The target is an Mss4-like protein from Tremellomycetes: MSAPSQADILAALQSQGSLRAKNPPKTVPHAHLASSAPDSLTNTAAEGSSSSTRTNSRKLYCPREGCSCVIIGPGAAEWIEADASLIPAEEGSPFTNDKITPSRGYWFVTGSPFAFDNIGFSRAVEVAEALPASAPGVEGATGRVKWLICAECDLGPLGWSFEGGKEAWLAVDRLRYEDK

The starting design is a 65-residue minibinder: MRIARFLLEEKDGWRIFETRLLIELKGQPPYEETVYLIKKIPGNTQEPSKELIEEVDSLQKKLNQ

Co-folded model of the target and the binder:
Amino acid sequence: MSAPSQADILAALQSQGSLRAKNPPKTVPHAHLASSAPDSLTNTAAEGSSSSTRTNSRKLYCPREGCSCVIIGPGAAEWIEADASLIPAEEGSPFTNDKITPSRGYWFVTGSPFAFDNIGFSRAVEVAEALPASAPGVEGATGRVKWLICAECDLGPLGWSFEGGKEAWLAVDRLRYEDK
Amino acid sequence: MRIARFLLEEKDGWRIFETRLLIELKGQPPYEETVYLIKKIPGNTQEPSKELIEEVDSLQKKLNQ
């Protein structure tokens, strides 16, 4: 009688239990919105507004489909663009969205770690390679990085912050989005 | 991957955890790290108190010594 273990069955059910909320949120990957509705990622700025008024119009979720962890609510992050990232490029990773060229967009979060609804921070770590100056936050940084991680399922890095700072950046293509 | 999780504080509608994670980055061997999780209790609309903000800041400073 070599059935699947009770522990395996219970673990699967417990995992599904949090995903079985009566009204689970519908989410879509970044690539879907980038191709079909790119302007829907941000609140449309009034005529003459600067880029500092572009904030996330949607809840931002953990990139793991079915996790449903809300990373940050609408309006709490500012859209910025930059030419480089601190997160190493990876082929075939769960984050790549099958895109060859990574997105240059980032969600900028400042003021407090409580700006996130749910987030994890690693210890500050030395990165083995010199940090690219065109990546968000590098020009003012000490060189030690804290990685951002989903607080529910441990998936990361979702983005980074710097030791001693109150600023954080989430990579736009490392999140799932509320489907309106 | 989470190895262990300890609830450190539940206050103002927030939970703070200290956890041990196995962190996997492409191009690096996996390593074990201690992290702090900040989680909002579902439905919470309260802002964290100044006391809670200072507690979390203190925890991160100790972690990064």

The site is an exposed strand edge. The binder's third strand pairs with it through backbone hydrogen bonds to target D117, I119 and F121. Beside this seam, target F114 sits among binder W14, I16, I38, P48, L52, I53 and V56. Binder R2, R5 and K39 reach an acidic loop carrying target A151, E152 and D154, while the end of the binder's helix rests against target R123 and A124. All structures and binding effects here are computed predictions, not measurements.

E33R appears detrimental to predicted binding relative to the starting design, which is the current lead. Binder E33, on the third strand, lies against target R123 and forms a salt bridge with it. Arginine gives up both interactions and only grazes target S122. Replacing an ion pair with two positive charges is the likely cost.

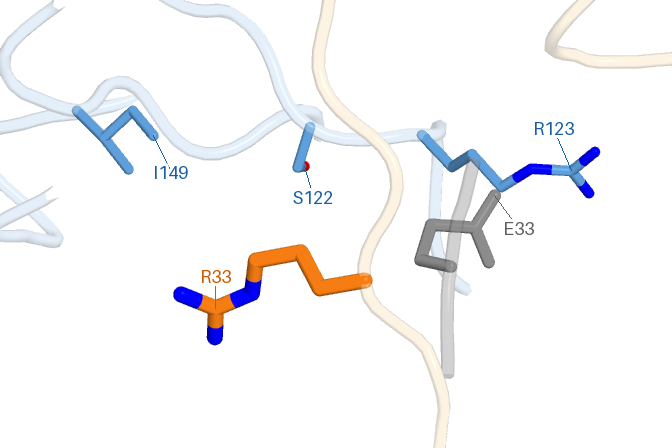
E33R near target S122, R123 and I149, with the old side chain in gray, the new one in orange and target residues in blue. Here and below, any dashes link polar atoms that lie close in one sampled model; the description keeps to bonds found in a majority of the models.

With R2E/K39Y, modelled binding comes out far weaker than for the current lead. Binder R2, on the first strand, hydrogen-bonds to the backbone of target E152 and pairs with D154; glutamate barely reaches D154 and probably repels it. Binder Y39 leaves target A151 and E152 for L13, N118 and a hydrogen bond to Q16. The charge reversal is a natural suspect, but the two effects cannot be separated.

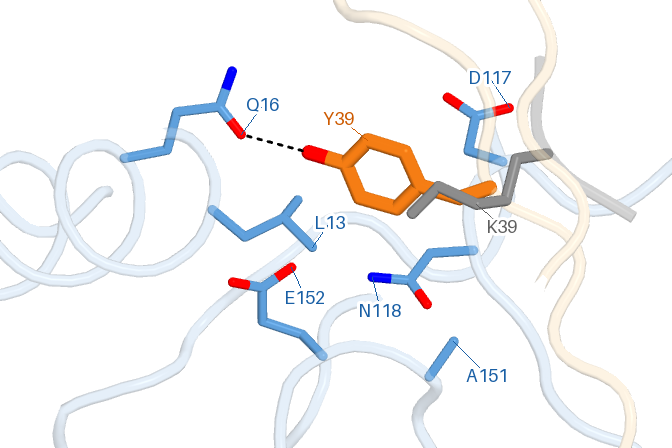
K39Y with target L13, Q16, N118, A151 and E152.

The R2N/E24Y mutant's affinity is estimated to be lower than that of the current lead. Binder N2 still hydrogen-bonds to target D154, but lacks arginine's salt bridge and its bond to the E152 backbone. Binder position 24, in a loop, makes no lasting contact with either side chain, so the lost charge at position 2 seems the likelier cause.

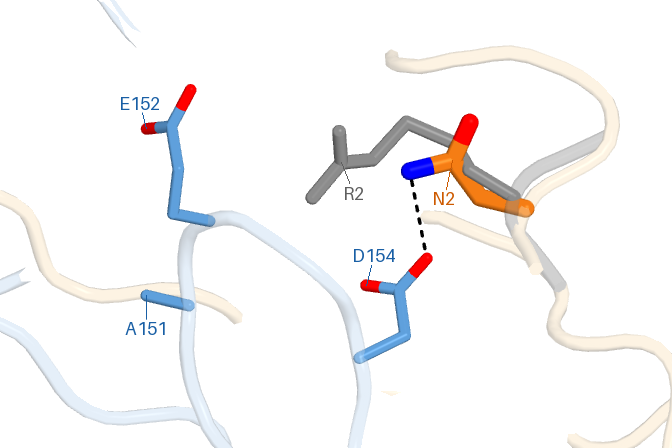
R2N beside target A151, E152 and D154.

So, K39T versus the current lead: they are predicted to bind about the same. Binder K39, on the third strand, rests on target A151 and forms a salt bridge with E152, whereas threonine only brushes D117, N118 and A151. That salt bridge evidently adds little, as is common for ion pairs that compete with water. The lead keeps its lysine.

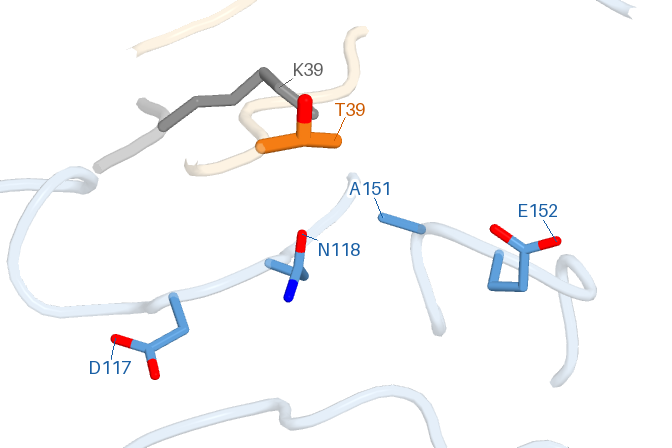
K39T among target D117, N118, A151 and E152.

K39L/L63A appears strongly detrimental to computed binding. Binder L39 retains the contact with target A151 but loses the bridge to E152. Near the end of the helix, binder A63 still touches target R123, with much less side chain to offer than leucine. Since threonine shed the same bridge harmlessly, the truncation at 63 may be responsible, though leucine could carry its own penalty at 39.

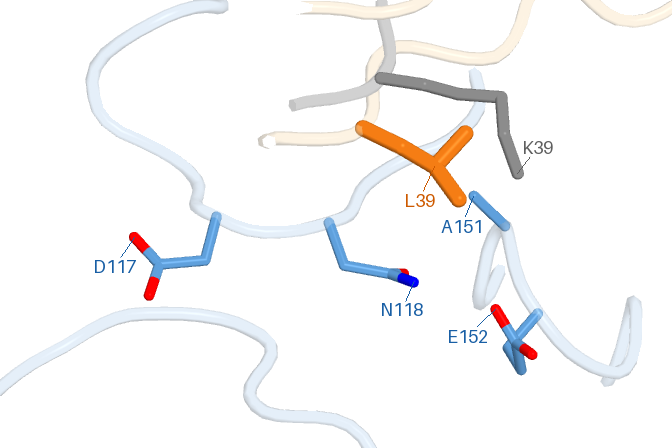
K39L with target D117, N118, A151 and E152.

With L37H/L52Q, predicted binding comes out far weaker than for the current lead. On the third strand, binder H37 stays against target A151 and adds hydrogen bonds to its backbone and to D154. In the helix, however, binder Q52 largely lets go of target F114, and binder I16 loses that ring too. Loosening this hydrophobic cluster plausibly outweighs the new bonds, although burying a polar histidine may also cost something.

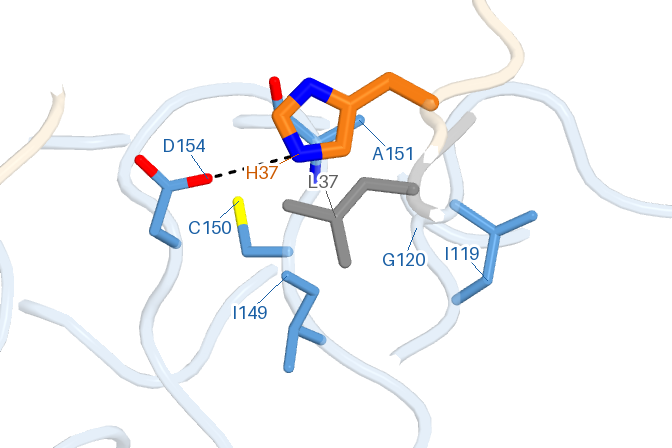
L37H amid target G120, I149, A151 and D154.

The L37V/K40R mutant's affinity is estimated to be higher than that of the current lead, and both substitutions are carried forward. Binder V37 sits on target A151 as leucine did. Binder R40 preserves lysine's salt bridge and backbone pairing with target D117 and its backbone bond to N118. Nearby, binder V35 trades target S122 for G120, and binder K39 gains target N118. Valine's preference for strands could help seat the edge, but neither substitution can be credited alone.

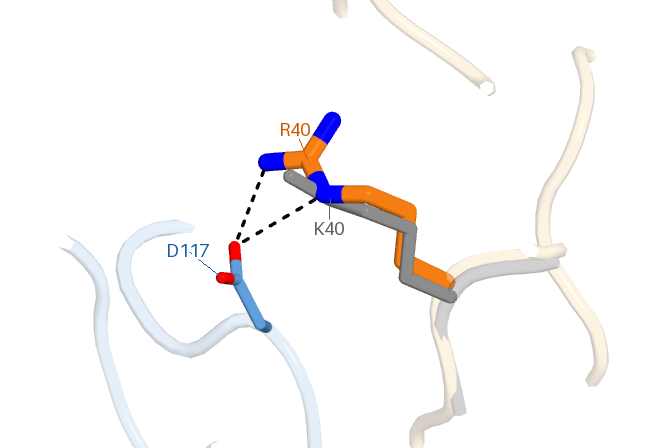
K40R at target D117, with the old binder laid onto the new pose.

So, V35E versus the new lead: predicted binding is about the same, and valine stays. Binder V35 lies against target G120, F121 and I149, a nonpolar patch ill suited to a carboxylate. The mutant adopts a different pose, in which E35 contacts and hydrogen-bonds to target Q6. The tie therefore does not show that the original patch accepts a charge.

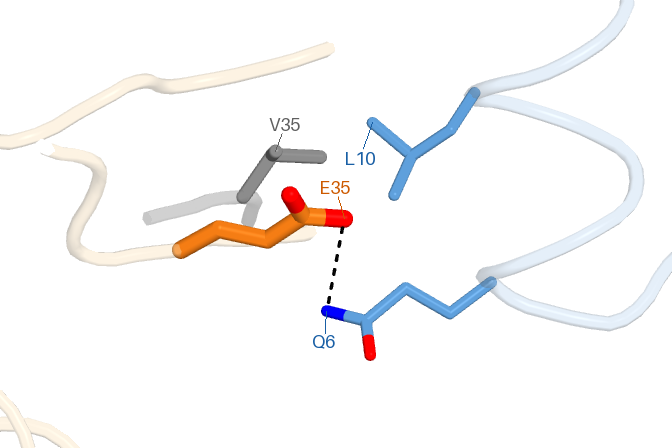
V35E near target Q6 and L10, with the old binder superposed on the new pose.

I53A/N64P appears detrimental to modelled binding. Both substitutions are in the binder's helix. A53 scarcely reaches target F114, which isoleucine helped to cover. Binder N64 lay against target A124 and made hydrogen bonds to its backbone and to R144; proline makes neither and only skims R123 and R144. Binder L63 also comes away from target R123, so the helix may be losing its grip in two places.

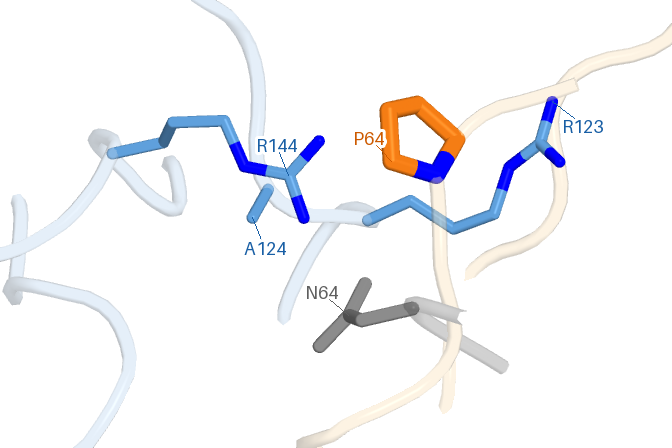
N64P near target R123, A124 and R144, with the old binder laid onto the new pose.

With T34I/V37K, computed binding comes out weaker than for the current lead. On the third strand, binder I34 keeps threonine's backbone pairing and packing with target R123. Binder K37 gains a hydrogen bond to the target A151 backbone and a salt bridge with D154, but binder R5 loses exactly those interactions. Lysine may thus pay for entering a partly nonpolar spot merely to displace a neighbour, though an effect of I34 is not excluded.

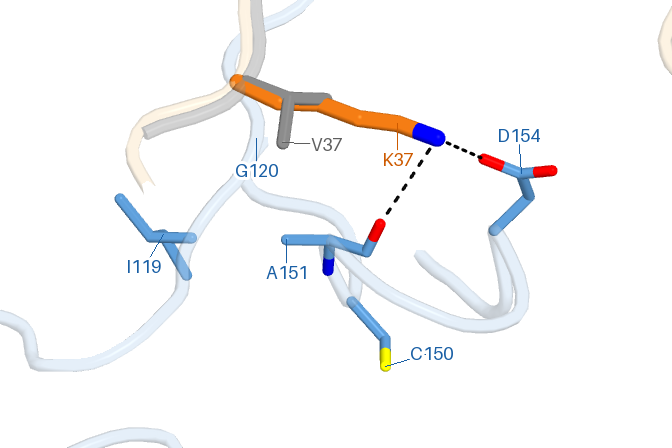
V37K with target G120, A151 and D154.

The Y36F mutant's affinity is estimated to be higher than that of the current lead, so F36 joins V37 and R40. Both aromatic residues pair with target F121 through the backbone of the binder's third strand. Only a hydroxyl is removed, and the unchanged contacts do not explain the gain.

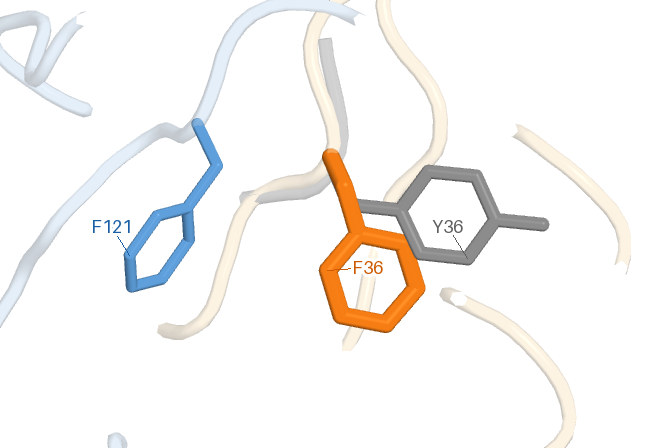
Y36F beside target F121.

So, I16W/L63E versus this updated lead: the mutant is expected to bind far more weakly. On the second strand, binder W16 still contacts target F114, but brings a much larger side chain into the cluster. Binder E63 all but loses target R123 and forms no salt bridge despite the opposite charges. Crowding around F114, loss of leucine's packing on R123, or both could account for the drop.

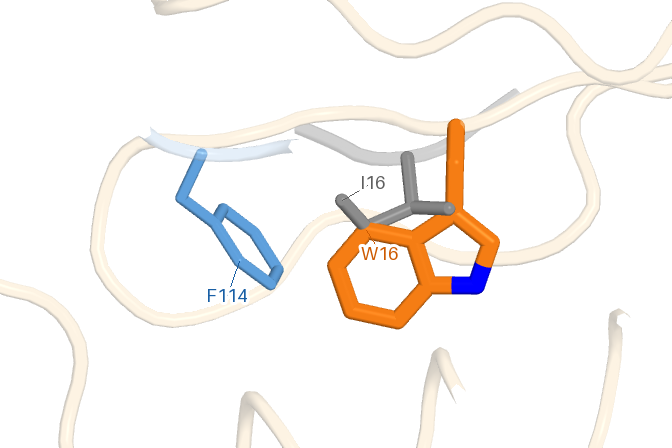
I16W against target F114.

V35A/V37L appears detrimental to predicted binding. Binder A35 only grazes the target patch around F121 and I149 that valine covered. The restored binder L37 reaches target I149 as well as A151, while binder K39 loses target N118. Extra bulk at 37 apparently cannot replace that removed at 35, and the reversion may itself undo some of the earlier gain.

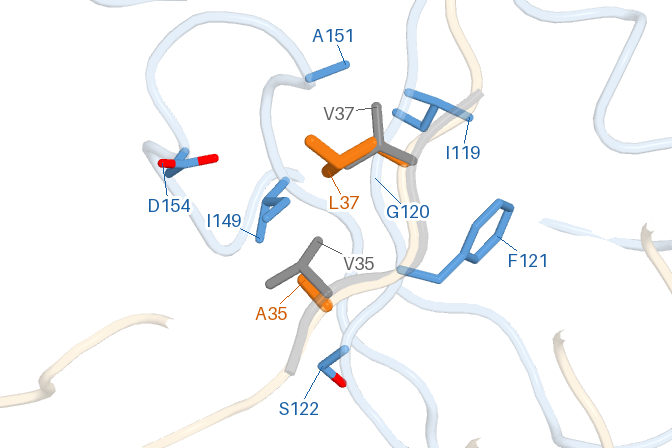
V35A and V37L facing target G120, F121, I149 and A151.

With R5Q/L52F, modelled binding comes out about equal to the current lead, and neither substitution is kept. Binder Q5, on the first strand, abandons arginine's bonds to target A151 and D154, though binder R2 picks up the A151 backbone. Binder F52 maintains the contact with target F114 that glutamine largely lost. Both substitutions may be tolerated, or their effects may cancel.

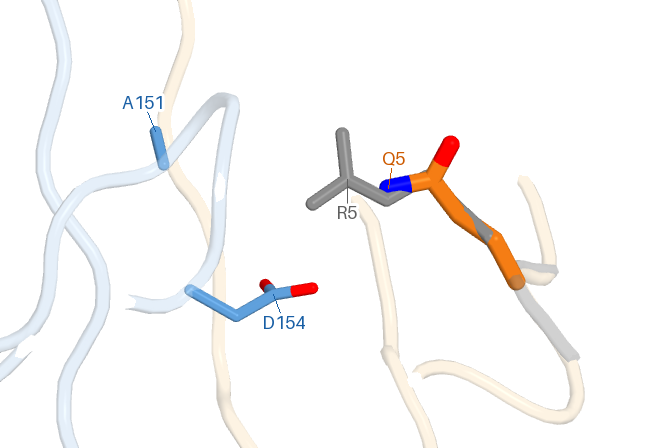
R5Q near target A151 and D154.

The V37K/K39R mutant's affinity is estimated to be lower than that of the current lead. Binder K37 again bonds to the target A151 backbone and takes over the D154 salt bridge from binder R5. Binder R39 keeps the bridge to target E152 but no longer rests on N118 or A151. Both mutants carrying K37 fare worse, which suggests that lysine suits this position poorly, although it is never tested alone.

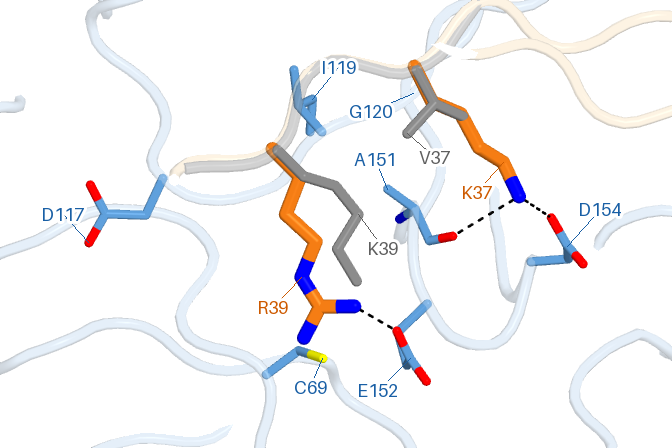
V37K and K39R with target D117, A151, E152 and D154.

The best design overall is L37V/K40R/Y36F, predicted to bind far better than the start and with a confidently modelled interface: MRIARFLLEEKDGWRIFETRLLIELKGQPPYEETVFVIKRIPGNTQEPSKELIEEVDSLQKKLNQ

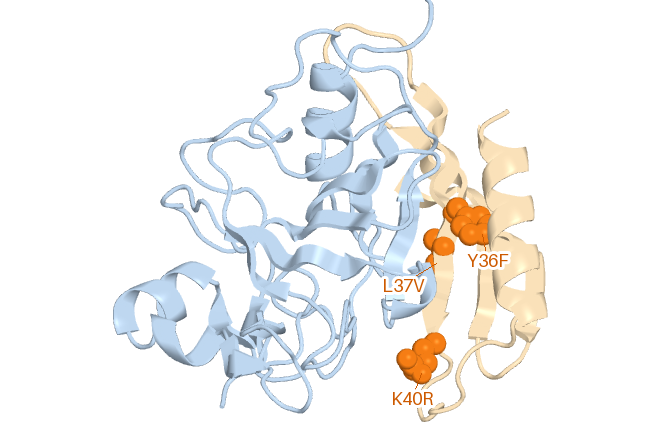
The final complex, with the target in pale blue, the binder in pale orange and the Y36F, L37V and K40R side chains as orange spheres.

The predictions favor a binder whose third strand pairs with the target edge from D117 to R123, through the backbone of binder positions 34, 36, 38 and 40. Along that strand they favor valine at 35, phenylalanine at 36, and valine at 37 together with arginine at 40. Around target F114 they favor a hydrophobic cluster including binder I16, I38, I53, V56 and a large nonpolar residue at 52. Binder R2 suits the acidic loop, and binder E33, L63 and N64 suit the region around target R123. The salt bridges from binder 5 and 39 look more dispensable.

The clearest thing to avoid is arginine at binder 33. The paired substitutions also argue against removing the positive charge at 2, shrinking 35, 53 or 63, placing polar side chains at 37, 52 or 63, and introducing tryptophan at 16 or proline at 64. In these models, preserving snug nonpolar packing seems to serve better than adding polar bonds.